The target is the mitochondrial small ribosomal subunit protein uS15m from birds (Neognathae). The site is a helical surface where positively charged arginines and lysines flank a hydrophobic patch.

Target sequence: MTNPVLRAARGYAKAVTKKRKVAILTARIRTLEEHLQKHPKDKKNRRFLLMDLDRRRKMLGYLRRVNYSTFENTCKQLDIQYSPPQPYTRRVTKRWLVKKALCIKVFQEKQKLKAAERLKQRREWQARARAAREQQEKQVQKKQVQEEQAQEGTPV

Starting binder, a 118-residue nanobody: QVQLVEYGGGSVQAGGYLRLSCVASGSTSSILEMGWYRQAPGKERELVASIVTDGITIYADSVKGRFTISRDNAKNTVYLQMNSLKPEDTAVYYCAAVDADNLDDDYWGQGTQVTVSS

Here is the predicted structure of the unmutated complex.
């Protein structure tokens, strides 16, 4: 079991290292933004900019979860506005509505099949239980007959 | 293709001061960040201070208020002014630089010894 004080110290050191990496990425992002304002058709550097922005967002998300104080200090010092990822929102289209209606129909048919299968399994279980009860009754009857036969064999 | 050379290490009494310098040579035009790390015997190398090309400085908590990092762009040189030195500051101090083309690998100097006597 690792010492909790040592584990906390390692976590703090990782946060400072992440702050450094965010600062370095921000410098490159700002250089790329300046270059792309002068050369907007440079698709290679635009791809590099988008990759750096994504990498920085991931590093800032990590800092936010692990050490919120360092995250706030980093954003304030570097003048970065962090936005957490937005939940997915789908624009409703005619194609989407048709697909959704089909999916609802498929789901409803699956539920009908599941219900029929459950009923079939329940009927089979009930039939096995009846057969087991009938076998038990036949064995009791057979034992009764054997006891009656043993009593008849007694000498008079 | 960047070479880093550290200067200014040595021995001082506690409460004293030292100034380290690091001169970068070679393909220096794409350097985004230079900084100082230190490694005491039996410890992991730790960040002491760094400076980014936009002027942003980062300090370890243990040295805030005592150490100052600065950069002379004309000389491709980074300085670390170390004031109010403590025996726990004793370590080998390394200069490091990060290039825009490879953010994952640092360039490193050979290191300079700093010893603070009580």
């Amino acid at each position: 079991m690792t010492n909790p004080v040592l584990r906390a110290a390692r976590g703090y050191a990782k946060a400072v290292t992440k702050k450094r990496k965010v600062a370095i990425l921000t410098a490159r992002i700002r250089t790329l933004e300046e270059h792309l304002q002068k050369h907007p058709k440079d698709k290679k550097n635009r791809r590099f900019l988008l990759m750096d922005l994504d990498r920085r967002r991931k590093m800032l998300g990590y800092l936010r979860r692990v050490n919120y104080s360092t995250f706030e200090n980093t954003c304030k010092q570097l003048d970065i506005q962090y936005s957490p990822p937005q939940p997915y929102t789908r624009r409703v289209t005619k194609r989407w509505l048709v697909k959704k209606a089909l999916c609802i129909k498929v789901f409803q048919e699956k539920q009908k099949l599941k219900a029929a299968e459950r009923l079939k399994q329940r009927r089979e279980w009930q039939a096995r239980a009846r057969a087991a009860r009938e076998q038990q009754e036949k064995q009791v009857q057979k034992k009764q007959v054997q006891e009656e036969q043993a009593q008849e064999g007694t000498p008079v | 293709q960047v070479q880093l050379v550290e200067y200014g290490g040595g021995s001082v009494q506690a409460g004293g001061y030292l100034r380290l310098s690091c001169v970068a040579s070679g393909s220096t035009s794409s350097i985004l960040e230079m900084g100082w790390y230190r490694q005491a015997p039996g410890k992991e190398r730790e960040l002491v201070a760094s400076i980014v090309t936009d002027g942003i400085t980062i300090y370890a908590d243990s040295v805030k208020g005592r150490f100052t990092i600065s950069r002379d762009n004309a000389k491709n040189t980074v300085y670390l002014q170390m004031n109010s030195l403590k025996p726990e500051d004793t370590a080998v101090y390394y200069c490091a630089a990060v290039d825009a083309d490879n953010l994952d690998d640092d360039y490193w100097g050979q290191g300079t010894q700093v010893t603070v006597s009580s």

Numbering is sequential along each chain and follows no antibody scheme. All structures and binding outcomes here are computed; none are measured.

In the starting design, the first running best, binder Glu33 and Asp106 form salt bridges with target Arg20, while binder Leu32, Val98 and Leu103 surround target Ile24. The binder's CDR2 loop reaches target Gln77 and Leu78.

Problem: Is the combination of Leu32→Arg, Glu33→Asp, Ile58→Asp and Val98→Gly positive, negative or null for predicted affinity?

Solution: Strongly negative, most likely, and no reliable complex emerges. The original residues cover target Lys19, Arg20, Ile24 and Arg28. Placing arginine beside target Arg28 may cause repulsion, and glycine removes a side chain from target Ile24, but no single substitution can be blamed.

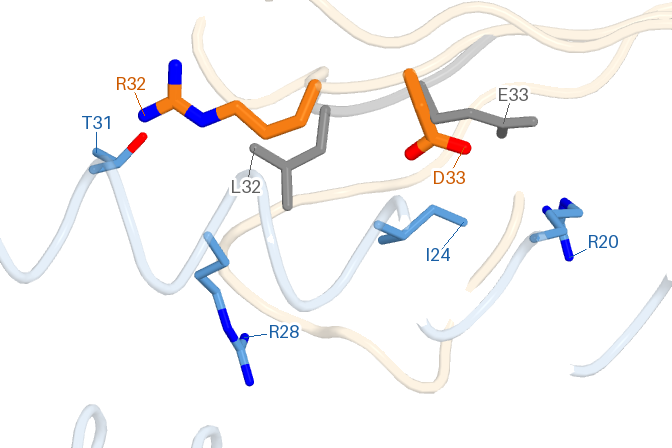
Glu33→Asp and Leu32→Arg are overlaid on the earlier pose, with old side chains gray, new ones orange, and target Arg20, Ile24, Arg28 and Thr31 blue. Throughout, dashed lines are the polar contacts of just the one model drawn; the text follows the consensus of the predictions, so the two can differ.

Problem: Would Thr57→Leu with Asp106→Glu make the nanobody bind any differently from the running best?

Solution: Yes, far more weakly, by prediction. Binder Thr57 makes a backbone hydrogen bond to target Gln77, and binder Asp106 pairs with target Arg20. Both interactions could in principle survive, so the contacts do not explain why this variant cannot be placed reliably.

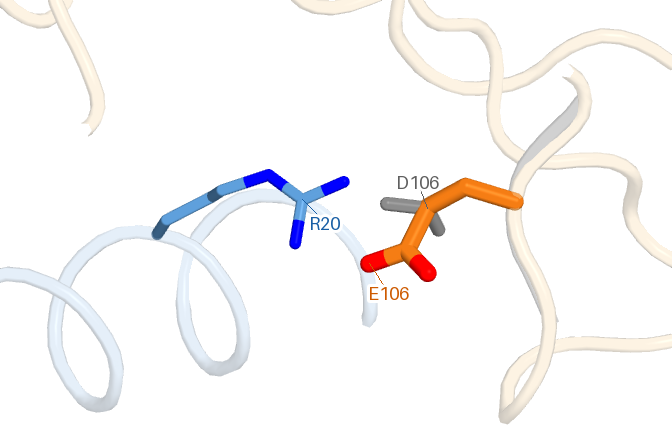
Asp106→Glu is overlaid on the earlier pose beside target Arg20.

Problem: How do Leu32→Trp, Ala100→Glu, Asp101→Lys and Leu103→Tyr together change binding?

Solution: They severely erode predicted binding, leaving the binder's position uncertain. The two original leucines lie against target Ile24 and Arg28. Bulky aromatic rings may crowd that patch, although the charge changes in CDR3 could also contribute.

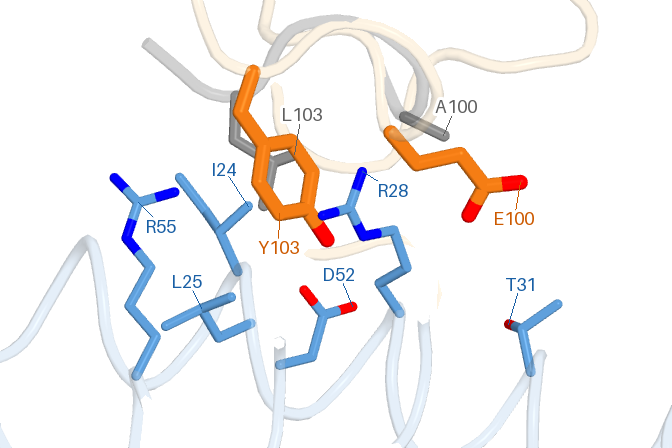
Leu103→Tyr and Ala100→Glu are overlaid on the earlier pose near target Ile24, Leu25, Arg28 and Arg55.

Problem: In the model, do Leu32→Tyr and Ile56→Asn tighten or loosen the complex?

Solution: They loosen the modelled complex greatly, and no dependable arrangement remains. Binder Leu32 rests on target Ile24 and Arg28, and binder Ile56 on target Gln77 and Leu78. Tyrosine may be too large, asparagine too polar, or both.

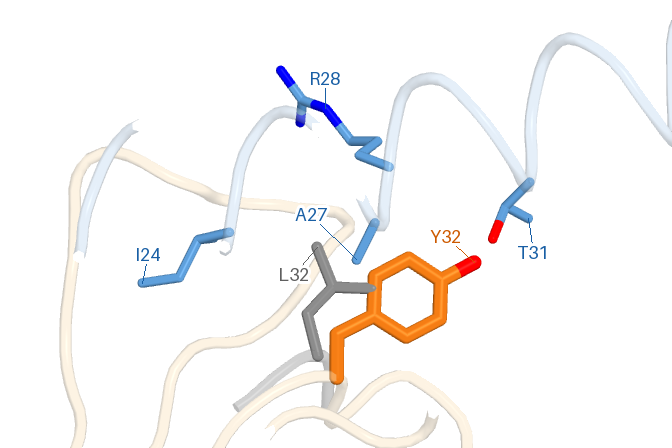
Leu32→Tyr is overlaid on the earlier pose near target Ile24, Ala27, Arg28 and Thr31.

Problem: Does Thr57→Leu with Leu103→Ile impair binding?

Solution: No, it improves predicted binding, and this variant becomes the running best. Binder Leu57 keeps the backbone hydrogen bond to target Gln77. In CDR3, Ile103 still covers target Ile24, Leu25 and Arg28 and adds a backbone hydrogen bond to target Lys21. Meanwhile, binder Leu32 loses contact with target Ile24, and binder Val52 with target Ala23. Isoleucine's branching may seat the loop better, but neither substitution is tested alone.

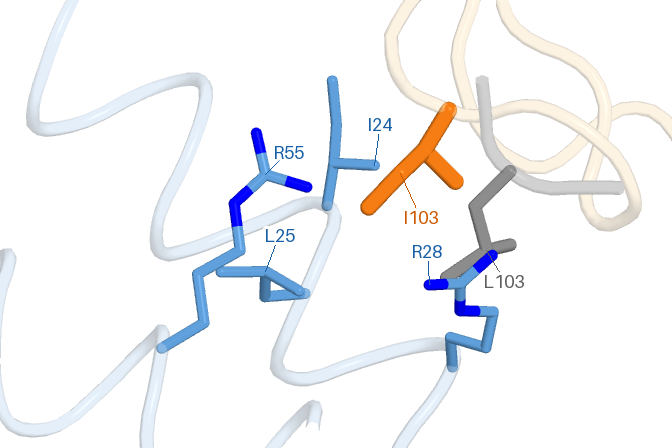
Leu103→Ile is shown with target Ile24, Leu25, Arg28 and Arg55.

Problem: Is Glu33→Ser positive, negative or null for predicted affinity?

Solution: Very negative, most likely. In CDR1, Glu33 forms a salt bridge with target Arg20 and touches target Ile24. Serine is short and uncharged, so losing that charge pair plausibly explains why no convincing complex appears.

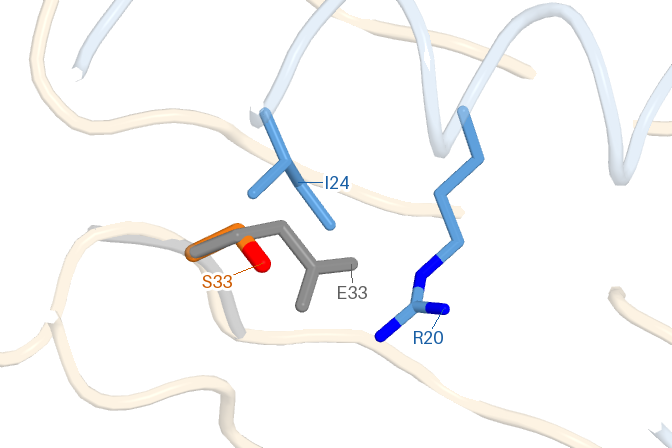
Glu33→Ser is overlaid on the earlier pose beside target Arg20 and Ile24.

Problem: Would Glu33→Asp leave binding any different from that of the running best?

Solution: Yes, it is predicted to be stronger, and Asp33 is carried forward. Aspartate preserves the salt bridge to target Arg20 and the contact with target Ile24. Binder Leu32 regains target Ile24, binder Ile103 reaches target Arg55, and binder Ser50 comes to lie against target Arg20 as binder Tyr37 loses its packing there. The shorter acid may let the surfaces settle closer while keeping the charge.

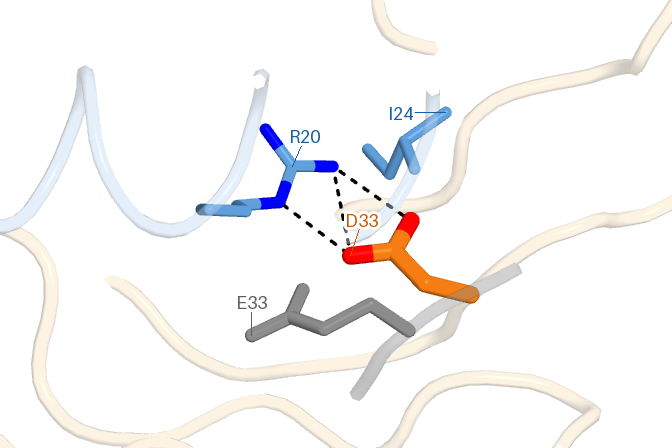
Glu33→Asp is shown with target Arg20 and Ile24.

Problem: What do Asp33→Ser and Asp106→Leu do to binding?

Solution: They sharply erode predicted binding, with no trustworthy placement of the binder. Both aspartates pair with target Arg20, and Asp106 also with target Lys21. Removing the two acids probably leaves these positive charges poorly compensated.

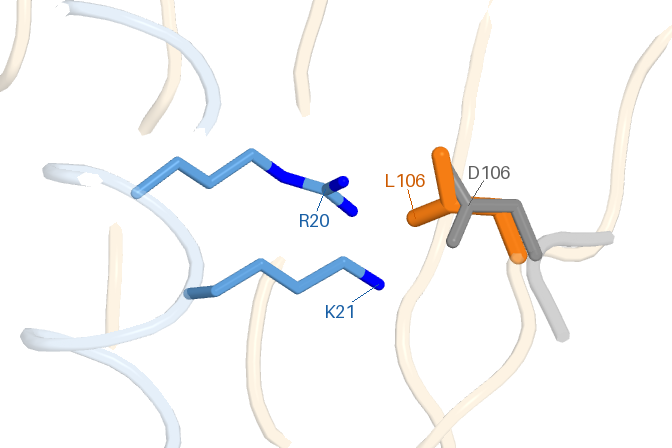
Asp106→Leu is overlaid on the earlier pose beside target Arg20 and Lys21.

Problem: Does Leu57→His tighten or loosen the modelled complex?

Solution: It loosens it greatly, and the predicted arrangement becomes unreliable. Binder Leu57 meets target Gln77 through a backbone hydrogen bond, which histidine could also make, so the contacts offer no explanation.

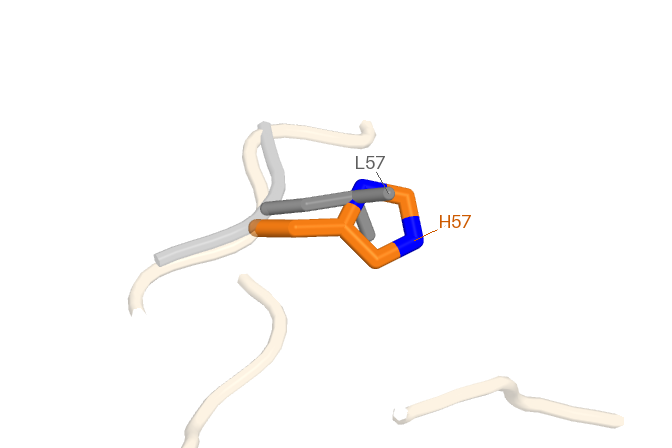
Leu57→His is shown with no target residue near enough to draw.

Problem: Does Leu32→Ile impair binding?

Solution: No; predicted binding stays about the same, and the running best keeps Leu32. Isoleucine, similar in size and equally hydrophobic, retains target Ile24 and Arg28 and adds target Ala27. Binder Glu44 also meets target Arg10, and binder Val52 meets target Ala23, yet these extra contacts bring no clear gain.

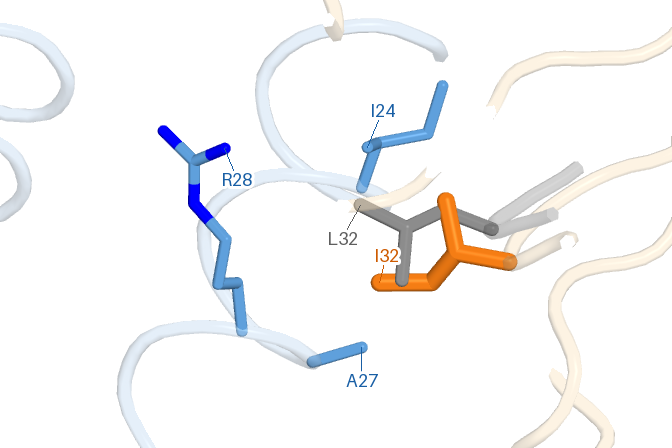
Leu32→Ile is shown with target Ile24, Ala27 and Arg28.

Problem: Does Val98→Ile rate as positive, negative or null for predicted affinity?

Solution: Strongly negative, most likely, with no well-defined complex. In CDR3, Val98 sits against target Ile24. Isoleucine is only one carbon larger, which suggests there is little spare room here.

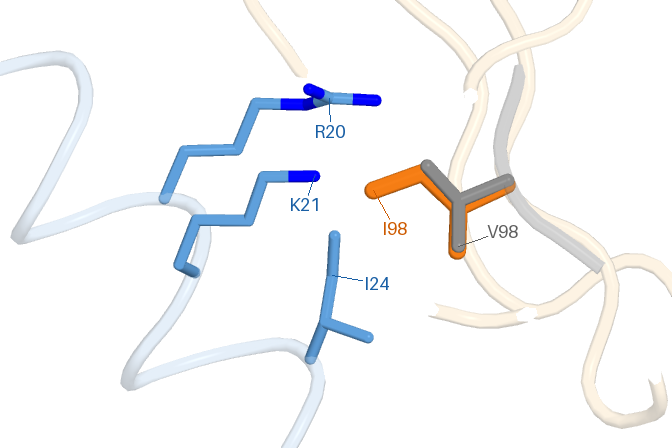
Val98→Ile is overlaid on the earlier pose near target Arg20, Lys21 and Ile24.

Problem: Would a variant with Leu32→Arg, Asp33→Ser, Ile56→Asp and Ile103→Gly bind any differently?

Solution: Yes, it is expected to bind far more weakly, and it finds no reliable position. Serine removes a salt bridge to target Arg20, and glycine removes the side chain covering target Ile24, Leu25, Arg28 and Arg55. Charges also replace the hydrophobic groups facing target Arg28 and Leu78. Any of these changes could contribute.

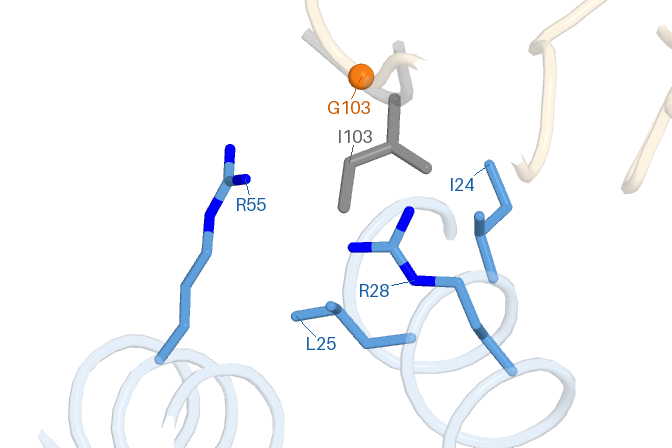
Ile103→Gly is overlaid on the earlier pose near target Ile24, Leu25, Arg28 and Arg55.

Problem: How do Leu32→Ile, Thr53→Ser, Ile56→Thr and Ala100→Phe change binding?

Solution: They boost predicted binding, and all four enter the running best. Binder Phe100 keeps the backbone hydrogen bond to target Arg28 and adds packing against target Arg28 and Thr31. Binder Ile32 adds target Ala27, which Ser53 only grazes, as threonine does. Binder Thr56 keeps target Leu78 but loses Gln77. Elsewhere, binder Val52 and Ile58 gain target Ala23, packing around target Arg20 rearranges, and binder Ile103 leaves target Arg55.

An aromatic ring suits arginine's long side chain and flat tip, so Phe100 is a plausible contributor, though no variant isolates it.

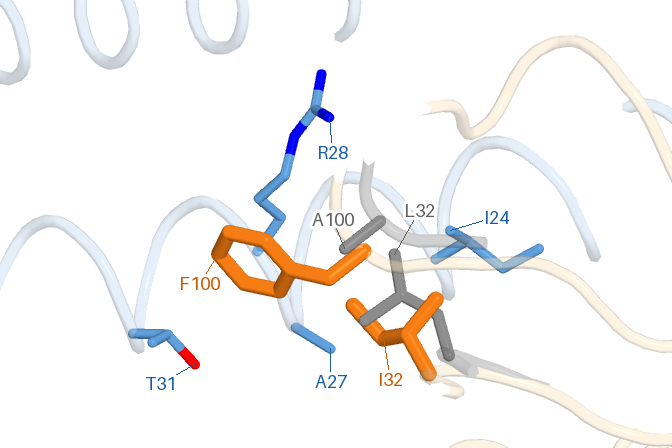
Leu32→Ile and Ala100→Phe are shown with target Ile24, Ala27, Arg28 and Thr31.

Problem: In the model, do Ile32→Leu, Ser50→Glu, Phe100→Val and Asp101→Gly tighten or loosen the complex?

Solution: They loosen the modelled complex drastically, leaving no credible arrangement. Valine removes the ring lying against target Arg28 and Thr31. Binder Ser50 and Asp101 only brush target Arg20 and Arg28, respectively, but glutamate may crowd the interface and glycine may make CDR3 too flexible. Leu32 works in earlier designs and is the least likely cause.

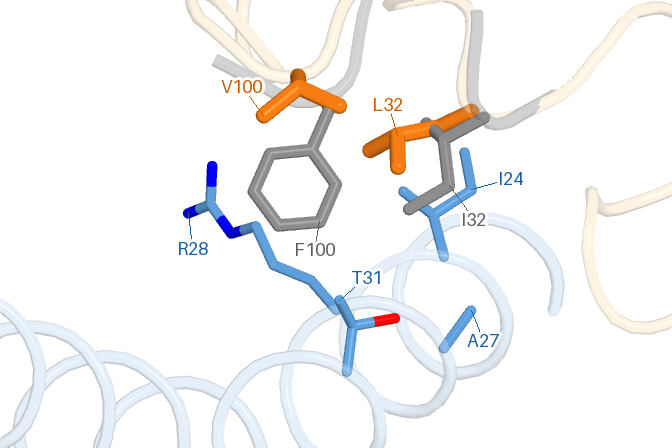
Ile32→Leu and Phe100→Val are overlaid on the earlier pose near target Ile24, Ala27, Arg28 and Thr31.

Problem: Does Asp106→Glu impair binding?

Solution: No; predicted binding is essentially unchanged, and the running best keeps Asp106. Glutamate maintains the salt bridge to target Arg20, and binder Ser50 gains packing on that arginine. Asp106→Glu and Thr57→Leu coexist here despite failing together in the starting design, so their effect appears to depend on the surrounding sequence.

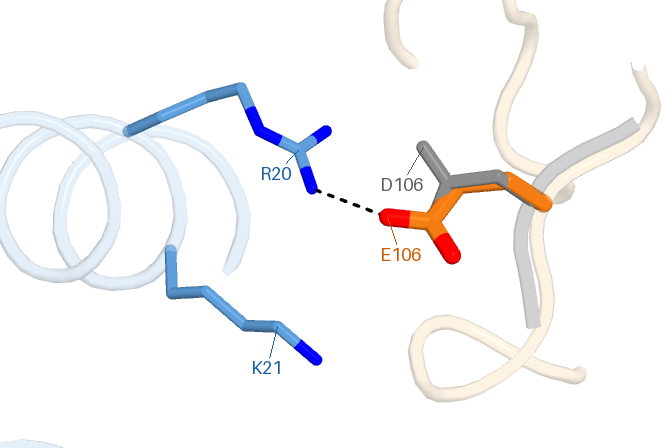
Asp106→Glu is shown with target Arg20 and Lys21.

The overall best design carries Leu32→Ile, Glu33→Asp, Thr53→Ser, Ile56→Thr, Thr57→Leu, Ala100→Phe and Leu103→Ile. It fares far better than the start in the predictions, with moderate confidence in its modelled interface.

Final sequence: QVQLVEYGGGSVQAGGYLRLSCVASGSTSSIIDMGWYRQAPGKERELVASIVSDGTLIYADSVKGRFTISRDNAKNTVYLQMNSLKPEDTAVYYCAAVDFDNIDDDYWGQGTQVTVSS

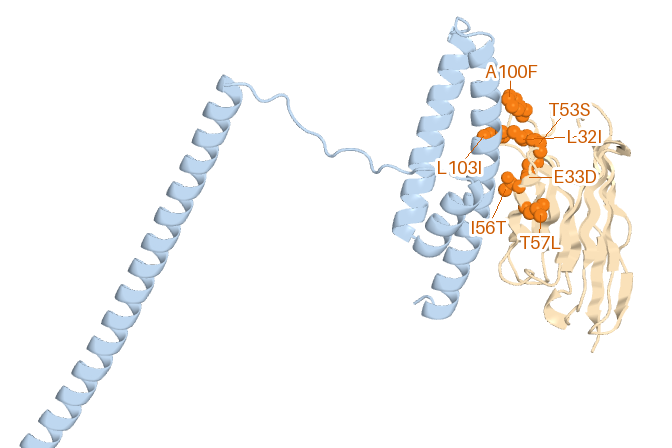
The whole final complex is shown with the target pale blue, the binder pale orange, and side chains that differ from the start as orange spheres.

The predictions favor a binder that meets this target's positive charges with acids. Target Arg20 takes acids at binder positions 33, preferably aspartate, and 106, where either acid serves in the final design, along with a hydrogen bond from binder Tyr37. Binder Asp104 pairs with target Arg55.

Around target Ile24, they favor closely fitting aliphatic side chains on the binder: leucine or isoleucine at 32, valine at 98 and isoleucine at 103. Binder Phe100 extends the interface over target Arg28 and Thr31, while binder Thr56 and Leu57 meet target Leu78 and Gln77. Support for these three and for Ile103 comes from combined substitutions.

The predictions disfavor serine at binder position 33, histidine at 57 and isoleucine at 98, each damaging alone. Less directly, they argue against aromatic or positively charged side chains at 32, glycine at 98 or 103, and removing the acid at 106.